The target is a phage tail assembly protein from Brucella, possibly just one domain of it. The site consists of strands and loops with some helix alongside, and the binder is a 124-residue nanobody, numbered sequentially rather than by an antibody scheme. All structures here were modelled, so every binding effect is a prediction, not a measurement.

Target sequence: MENELTIPHKLLVPINDENGGKITELAFTEPDVGQMIDVEETSHREVERTMRMLAMMCGLPFQVFRKIKGRDIAQIVAKTESILGNVK

Starting nanobody: QVQLVESGGGLVQPGGSLRLSCAASGFTGGILVMAWFRQAPGKEREGVSWLKTNDGSTTYVDSVKDRFTISRHNANNTVYLQMNMLKPEDTAIYYCAASPYVSDGYGSNAMTYWGQGTQVTVSS

Modelled complex:
């Protein structure tokens, strides 16, 4: 897909992927309706749903995404707010 | 699903050139790295070249530097590897690979999607 909105983010604290490499940079793409529906069914907790959406938007398994540190998440949320919409 | 399909392999004489193509389909964004790997007979698969899709920057393993060029055609999501001054030691199956993130080291373990490979044989 050409011309997709993507929001890059260099991690302040790199995280390990499942294969022992260190992830240093991510890119977040606007979610489609299918992704929004899939996330809605994953958890009753709003925070977890938001984090699962962000993981899906950058192509990471959630278990890897969970390793992202708080200072990175704060920046990611701020950068991606406009493309998350009114996700609760 | 993301699918990567390589083409352009073949038999070539030493000093010759080939251009490999990798047609990417089915991805909906989130691909940050596209790369070429190769596996020679009896050896482990090794990285050859990497391209970051967000800024176009490229990286090469030393053994192919100044001989190989990775590039991308924006209009059709195709990645190329131009291989010049080919040597017998370049003989390998060449794989296209992609990842949604940048990882240090750029090893095969950091790649999420893989093509099936295309054979390149350099023989006199």
């Amino acid at each position: 897909m050409e011309n997709e909105l993507t929001i890059p983010h260099k991690l302040l604290v790199p995280i390990n992927d499942e294969n022992g490499g260190k992830i240093t940079e991510l890119a977040f793409t606007e979610p489609d309706v299918g992704q929004m529906i899939d996330v809605e069914e994953t958890s009753h907790r709003e925070v977890e749903r938001t984090m699962r959406m962000l993981a899906m938007m950058c192509g990471l398994p959630f278990q890897v995404f969970r390793k992202i540190k708080g200072r990175d998440i704060a920046q990611i949320v701020a950068k991606t707010e406009s493309i998350l919409g009114n996700v609760k | 699903q993301v699918q990567l399909v390589e083409s352009g392999g073949g038999l070539v004489q030493p000093g010759g050139s080939l251009r490999l193509s990798c047609a990417a389909s089915g991805f909906t964004g989130g691909i940050l790295v596209m790369a070429w790997f190769r596996q020679a007979p009896g050896k482990e698969r090794e990285g050859v070249s990497w391209l970051k899709t967000n800024d176009g920057s490229t990286t090469y393993v030393d053994s192919v530097k100044d001989r190989f060029t990775i590039s991308r055609h924006n209009a059709n999501n195709t990645v190329y590897l131009q291989m010049n001054m080919l040597k017998p030691e370049d003989t390998a199956i060449y794989y296209c690979a992609a990842s949604p993130y940048v990882s240090d080291g750029y090893g095969s373990n950091a790649m999420t999607y893989w093509g099936q490979g295309t054979q390149v044989t350099v023989s006199s």

Each variant was compared with the parent sequence, meaning the best design up to that point.

Gly29Phe changed a CDR1 glycine that only grazed target Thr29. In our computational screen, it was predicted to strengthen binding, and it was kept. The ring packed against target Gly59, probably adding buried surface that outweighed the loss of binder Ser103's hydrogen bond to the target Lys22 backbone.

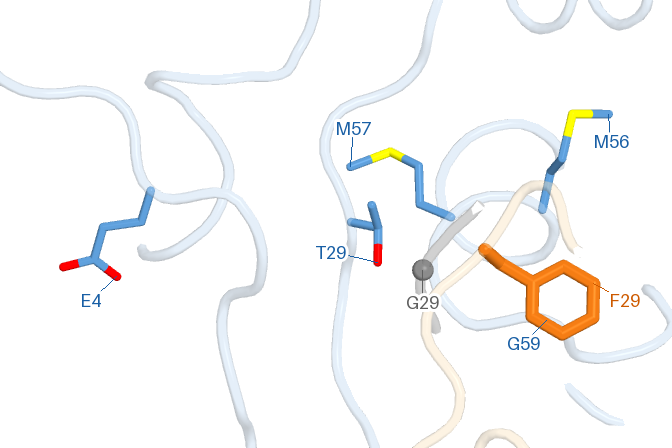
Gly29Phe near target Thr29, Met57 and Gly59, with the old side chain gray, the new one orange and target residues blue. In every panel, a dashed line is a polar contact in that particular model; the description keeps to bonds found in a majority of the models.

Asp104Thr + Gly105Asn + Asn109Ser altered CDR3. Asp104 had paired backbones with target Lys22 and packed against it, Gly105 had no steady contact, and Asn109 brushed target Asp17 and Asn19. The trio improved predicted binding and became the parent sequence. Thr104 kept the pairing and added a hydrogen bond to the Lys22 backbone, while Asn105 and Ser109 both bonded to Asn19. Binder Ser103 gained bonds to Asp17 and Lys22, though binder Thr28 lost one to target Gln35. The richer polar network probably helped, but no swap can take sole credit.

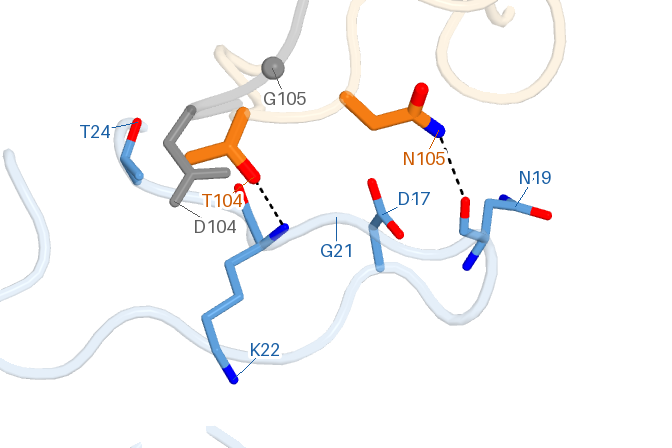
Asp104Thr and Gly105Asn beside target Asn19, Gly21 and Lys22.

Thr28Val + Tyr101Phe removed two hydroxyls, from a CDR1 residue skimming target Glu4, Thr29 and Gln35, and a CDR3 ring resting on target Ile23 and Leu60. This binder was modelled as binding far more loosely. Val28 remained peripheral, Phe101 kept the packing and binder Pro100 gained contact with target Cys58, but binder Asn105 and Ser109 lost their bonds to Asn19. CDR3 may have shifted, although either swap could have been responsible.

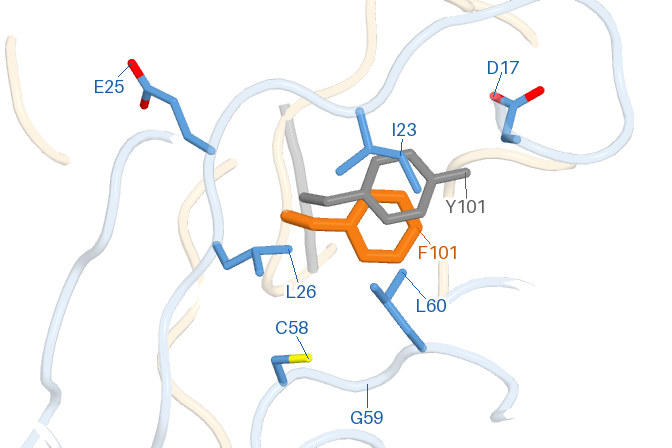
Tyr101Phe among target Asp17, Ile23 and Leu60.

Asn105Ser shortened the side chain that hydrogen-bonded to the backbone of target Asn19. It seemed to leave predicted affinity lower. Serine made only glancing contact with target Asp17 and Gly21, presumably lacking the reach to keep the bond.

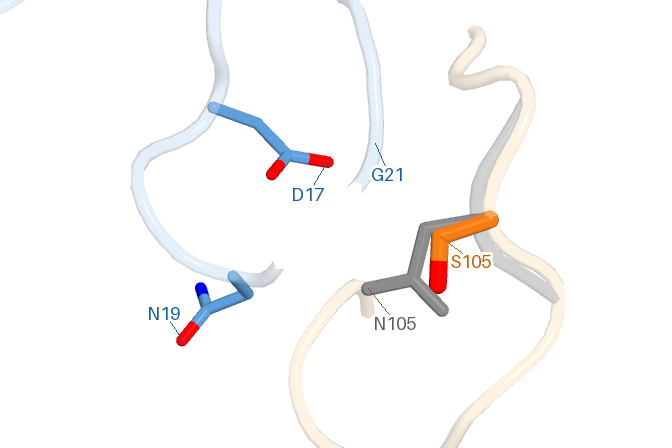
Asn105Ser beside target Asp17, Asn19 and Gly21.

Pro100Asp replaced the CDR3 proline lying against target Gly59. The variant was a far worse predicted binder than the parent sequence, with no reliable docked arrangement. Aspartate probably both loosened the loop and put a charge where a nonpolar ring had fitted.

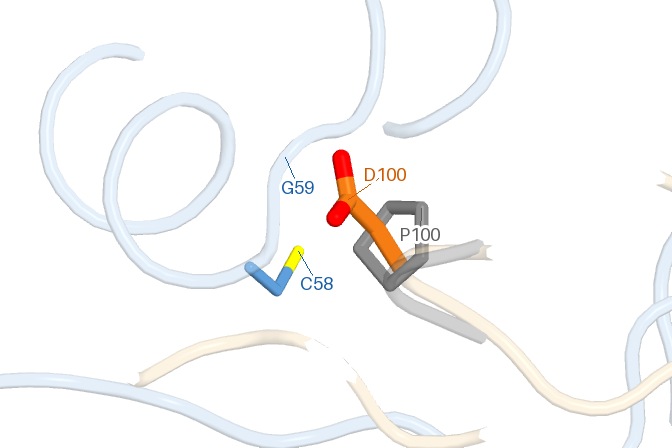
Pro100Asp next to target Cys58 and Gly59.

Tyr106Leu + Ala110Gly changed two CDR3 residues with no steady hold on the target. The variant behaved as an improved binder in the models and was carried forward. Neither new residue made steady contact either, so the contacts did not explain the gain.

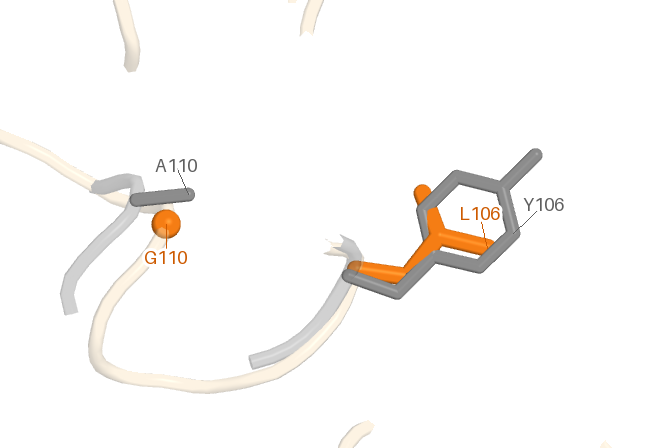
Tyr106Leu and Ala110Gly, with no target residue close enough to draw.

Thr28Gln + Tyr101Phe + Thr104Val came next. Thr28 had lightly touched target Thr29, Asp32 and Gln35, Tyr101 lay on Ile23 and Leu60, and Thr104 bonded to the Lys22 backbone. The set was predicted to weaken binding sharply, and the complex could not be modelled with confidence. Valine cannot make threonine's side-chain hydrogen bond, and Tyr101Phe had already featured in a large loss, so both were suspects.

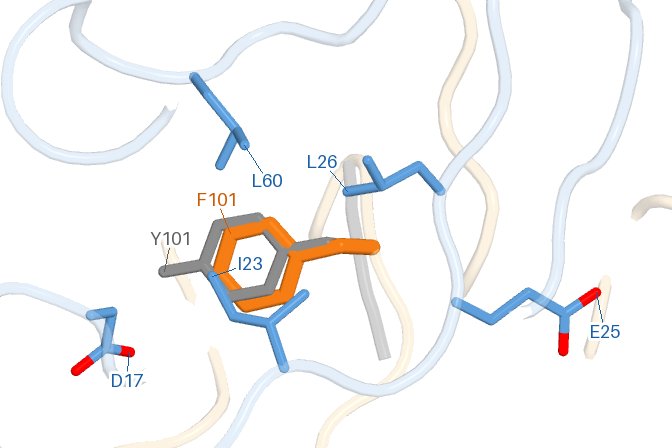
Tyr101Phe near target Ile23, Leu26 and Leu60.

Asn105Ser was then tried in the updated parent sequence, where the asparagine still bonded to the target Asn19 backbone. It again weakened predicted binding. Ser105 merely brushed target Gly21 and binder Ser109 lost its own bond to Asn19, although Thr104 gained packing on Lys22. The repeat suggested that asparagine helped anchor CDR3 to this target loop.

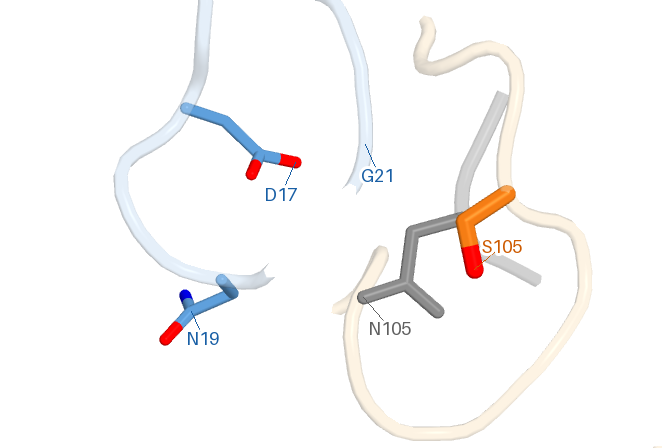
Asn105Ser facing target Asp17, Asn19 and Gly21.

Gly30Asp + Ser103Tyr + Ser109Asp replaced three small residues. The CDR1 Gly30 backbone had bonded to target Thr29, Ser103 to Asp17 and the Lys22 backbone, and Ser109 to Asn19. The variant was predicted to bind much more loosely and had no convincing placement. Tyrosine may have crowded a tight polar spot, and Asp109 may have been repelled by target Asp17.

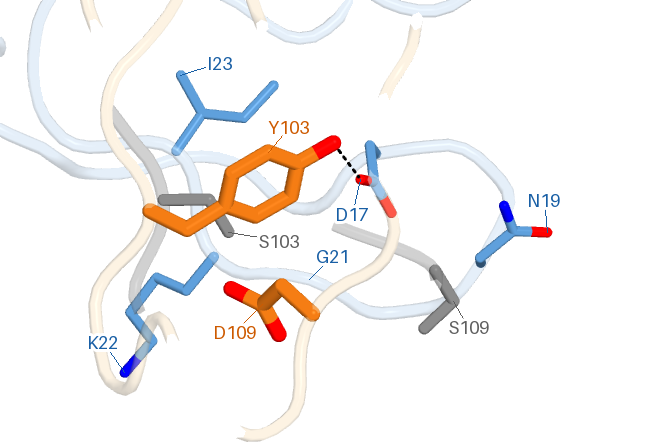
Ser103Tyr and Ser109Asp near target Asp17, Asn19 and Lys22.

Gly30Leu + Asn54Arg + Tyr101Arg touched all three CDRs, at residues that had bonded to target Thr29, bonded to Glu25 and packed on Ile23 and Leu60, respectively. Modelled affinity came out far lower, with the binding geometry unresolved. A charged arginine on that hydrophobic pair was a plausible cause, but it was not tested alone.

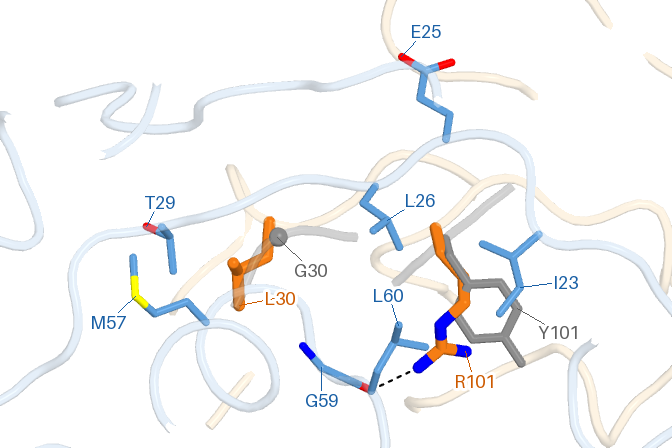
Tyr101Arg and Gly30Leu with target Ile23, Thr29 and Leu60.

Leu32Arg + Tyr101Asn changed the CDR1 leucine covering target Glu25, Leu26 and Ala27, along with the ring on Ile23 and Leu60. This was a much worse predicted binder than the parent sequence, and it found no dependable fit. Making both side chains polar probably stripped away much of the hydrophobic packing.

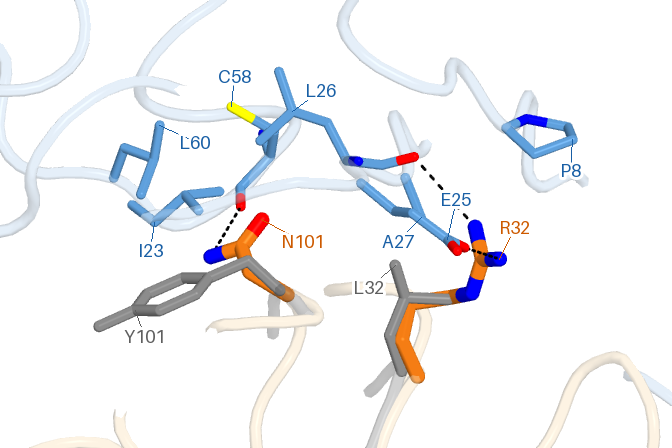
Leu32Arg and Tyr101Asn near target Ile23, Leu26, Ala27 and Leu60.

Phe29Ile + Leu32Phe + Ser103Phe altered the contact with target Gly59, the packing along Glu25 to Ala27, and the hydrogen bonds to Asp17 and Lys22. The variant behaved as a severely compromised binder in the models, without a trustworthy complex. Phenylalanine could not supply serine's side-chain bonds, and either new ring may have been too bulky.

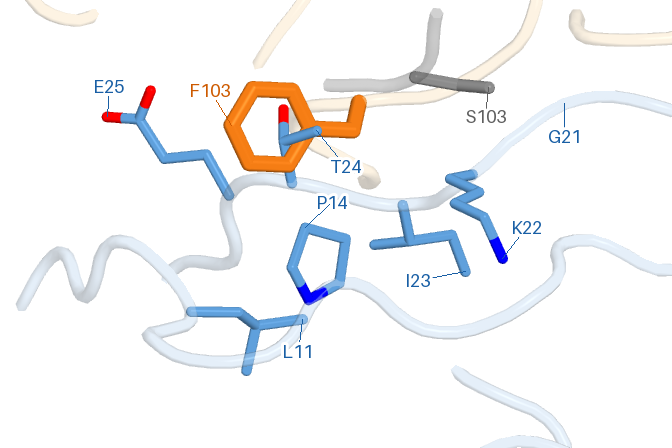
Ser103Phe laid onto the earlier design's pose, near target Gly21, Lys22 and Ile23.

Gly30Ser + Leu32Ile + Ser103Asn made milder changes to the residues contacting target Thr29, Glu25 to Ala27, and Asp17 and Lys22. The combination was predicted to weaken binding. Ser30 added hydrogen bonds to target Thr6 and Thr29, and Asn103 kept serine's partners. However, Ile32 no longer packed on Glu25, and binder Val102 lost a bond to target Thr24. A poorer fit along that strand may have outweighed the additions.

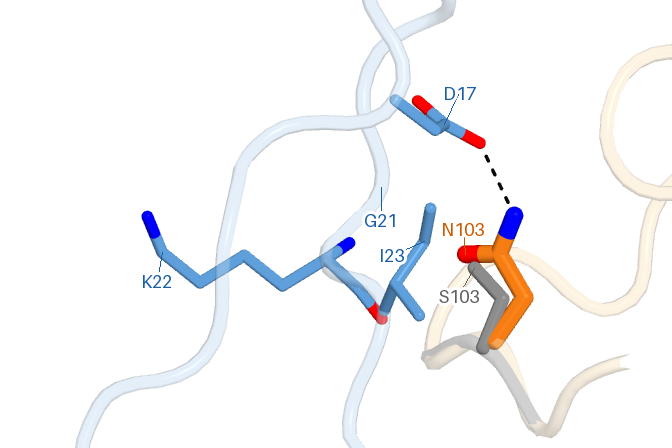
Ser103Asn between target Asp17 and Lys22.

Val102Lys + Thr104Tyr changed two CDR3 residues whose backbones paired with the target's, Val102 with Thr24 and Glu25 and Thr104 with Lys22. Predicted binding fell steeply, and the nanobody's position was uncertain. Valine and threonine are beta-branched and favor an extended backbone, so replacing both may have undermined the pairing.

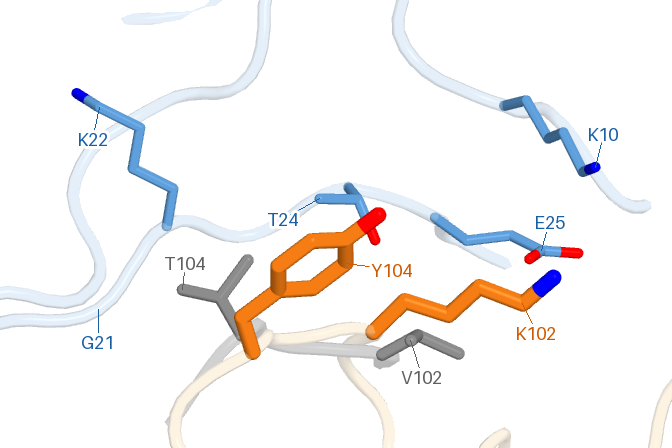
Val102Lys and Thr104Tyr laid onto the earlier design's pose, near target Lys22, Thr24 and Glu25.

Val102Pro changed only the valine, which packed on target Glu25 besides making those backbone bonds. The variant was computed to bind far more loosely, and no credible complex emerged. Proline has no backbone NH to donate and restricts the chain's shape, so it very likely broke the strand pairing.

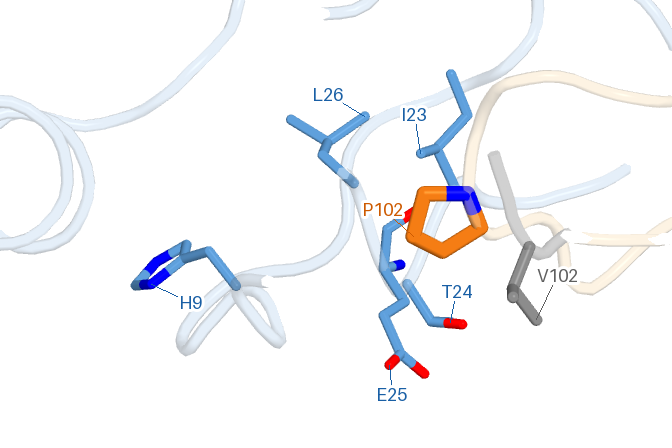
Val102Pro laid onto the earlier design's pose, beside target Thr24 and Glu25.

Phe29Val + Gly30Met + Ser109Thr replaced the ring on target Gly59, the glycine bonded to Thr29, and the serine that bonded to and packed on Asn19. It seemed to leave predicted affinity higher, and all three swaps were kept. Met30 retained the backbone bond and added packing on target Thr6 and Ala27. Val29 only skimmed Thr29 and Met56 to Gly59, while Thr109 packed on Asn19 without the hydrogen bond. Methionine's extra contact was a likely contributor, though it was not isolated.

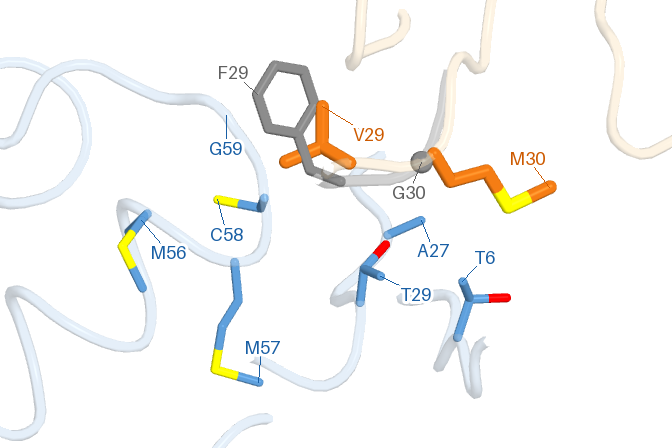
Phe29Val and Gly30Met near target Thr6, Ala27, Thr29 and Gly59.

That variant was the best overall, with a confidently modelled interface and much stronger predicted binding than the start. It carried Gly29Val + Gly30Met + Asp104Thr + Gly105Asn + Tyr106Leu + Asn109Thr + Ala110Gly.

Final nanobody: QVQLVESGGGLVQPGGSLRLSCAASGFTVMILVMAWFRQAPGKEREGVSWLKTNDGSTTYVDSVKDRFTISRHNANNTVYLQMNMLKPEDTAIYYCAASPYVSTNLGSTGMTYWGQGTQVTVSS

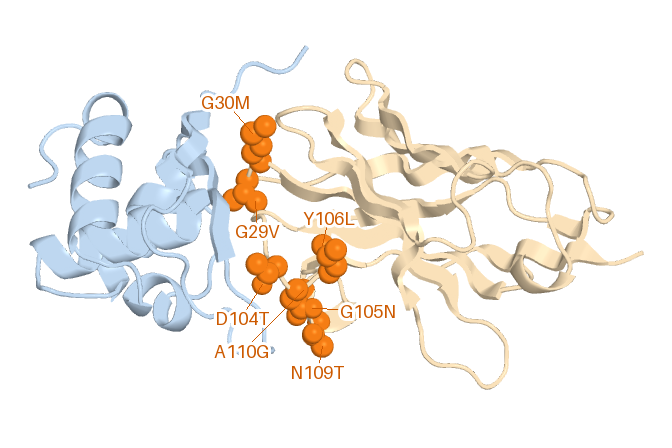
The final complex, with the target pale blue, the binder pale orange and side chains that differ from the start as orange spheres.

For this target, the predictions favor a CDR3 that pairs backbones with target Lys22, Thr24 and Glu25, using beta-branched Val102 and Thr104. Around that, they favor nonpolar packing from binder Pro100 on Gly59, Tyr101 on Ile23 and Leu60, Leu32 along Glu25 to Ala27, and Met30 on Thr6 and Ala27. The target's Asp17 to Lys22 loop appears to suit compact polar partners, namely Ser103, Asn105 and Ser109 or Thr109. In CDR2, binder Lys52 keeps its salt bridge and Asn54 its hydrogen bond to target Glu25.

The clearest things to avoid in the binder, each from single swaps, are proline at 102, aspartate at 100 and serine at 105. The predictions also disfavor replacing Tyr101 or Leu32, or putting an aromatic ring at 103, though those changes were only tested alongside others.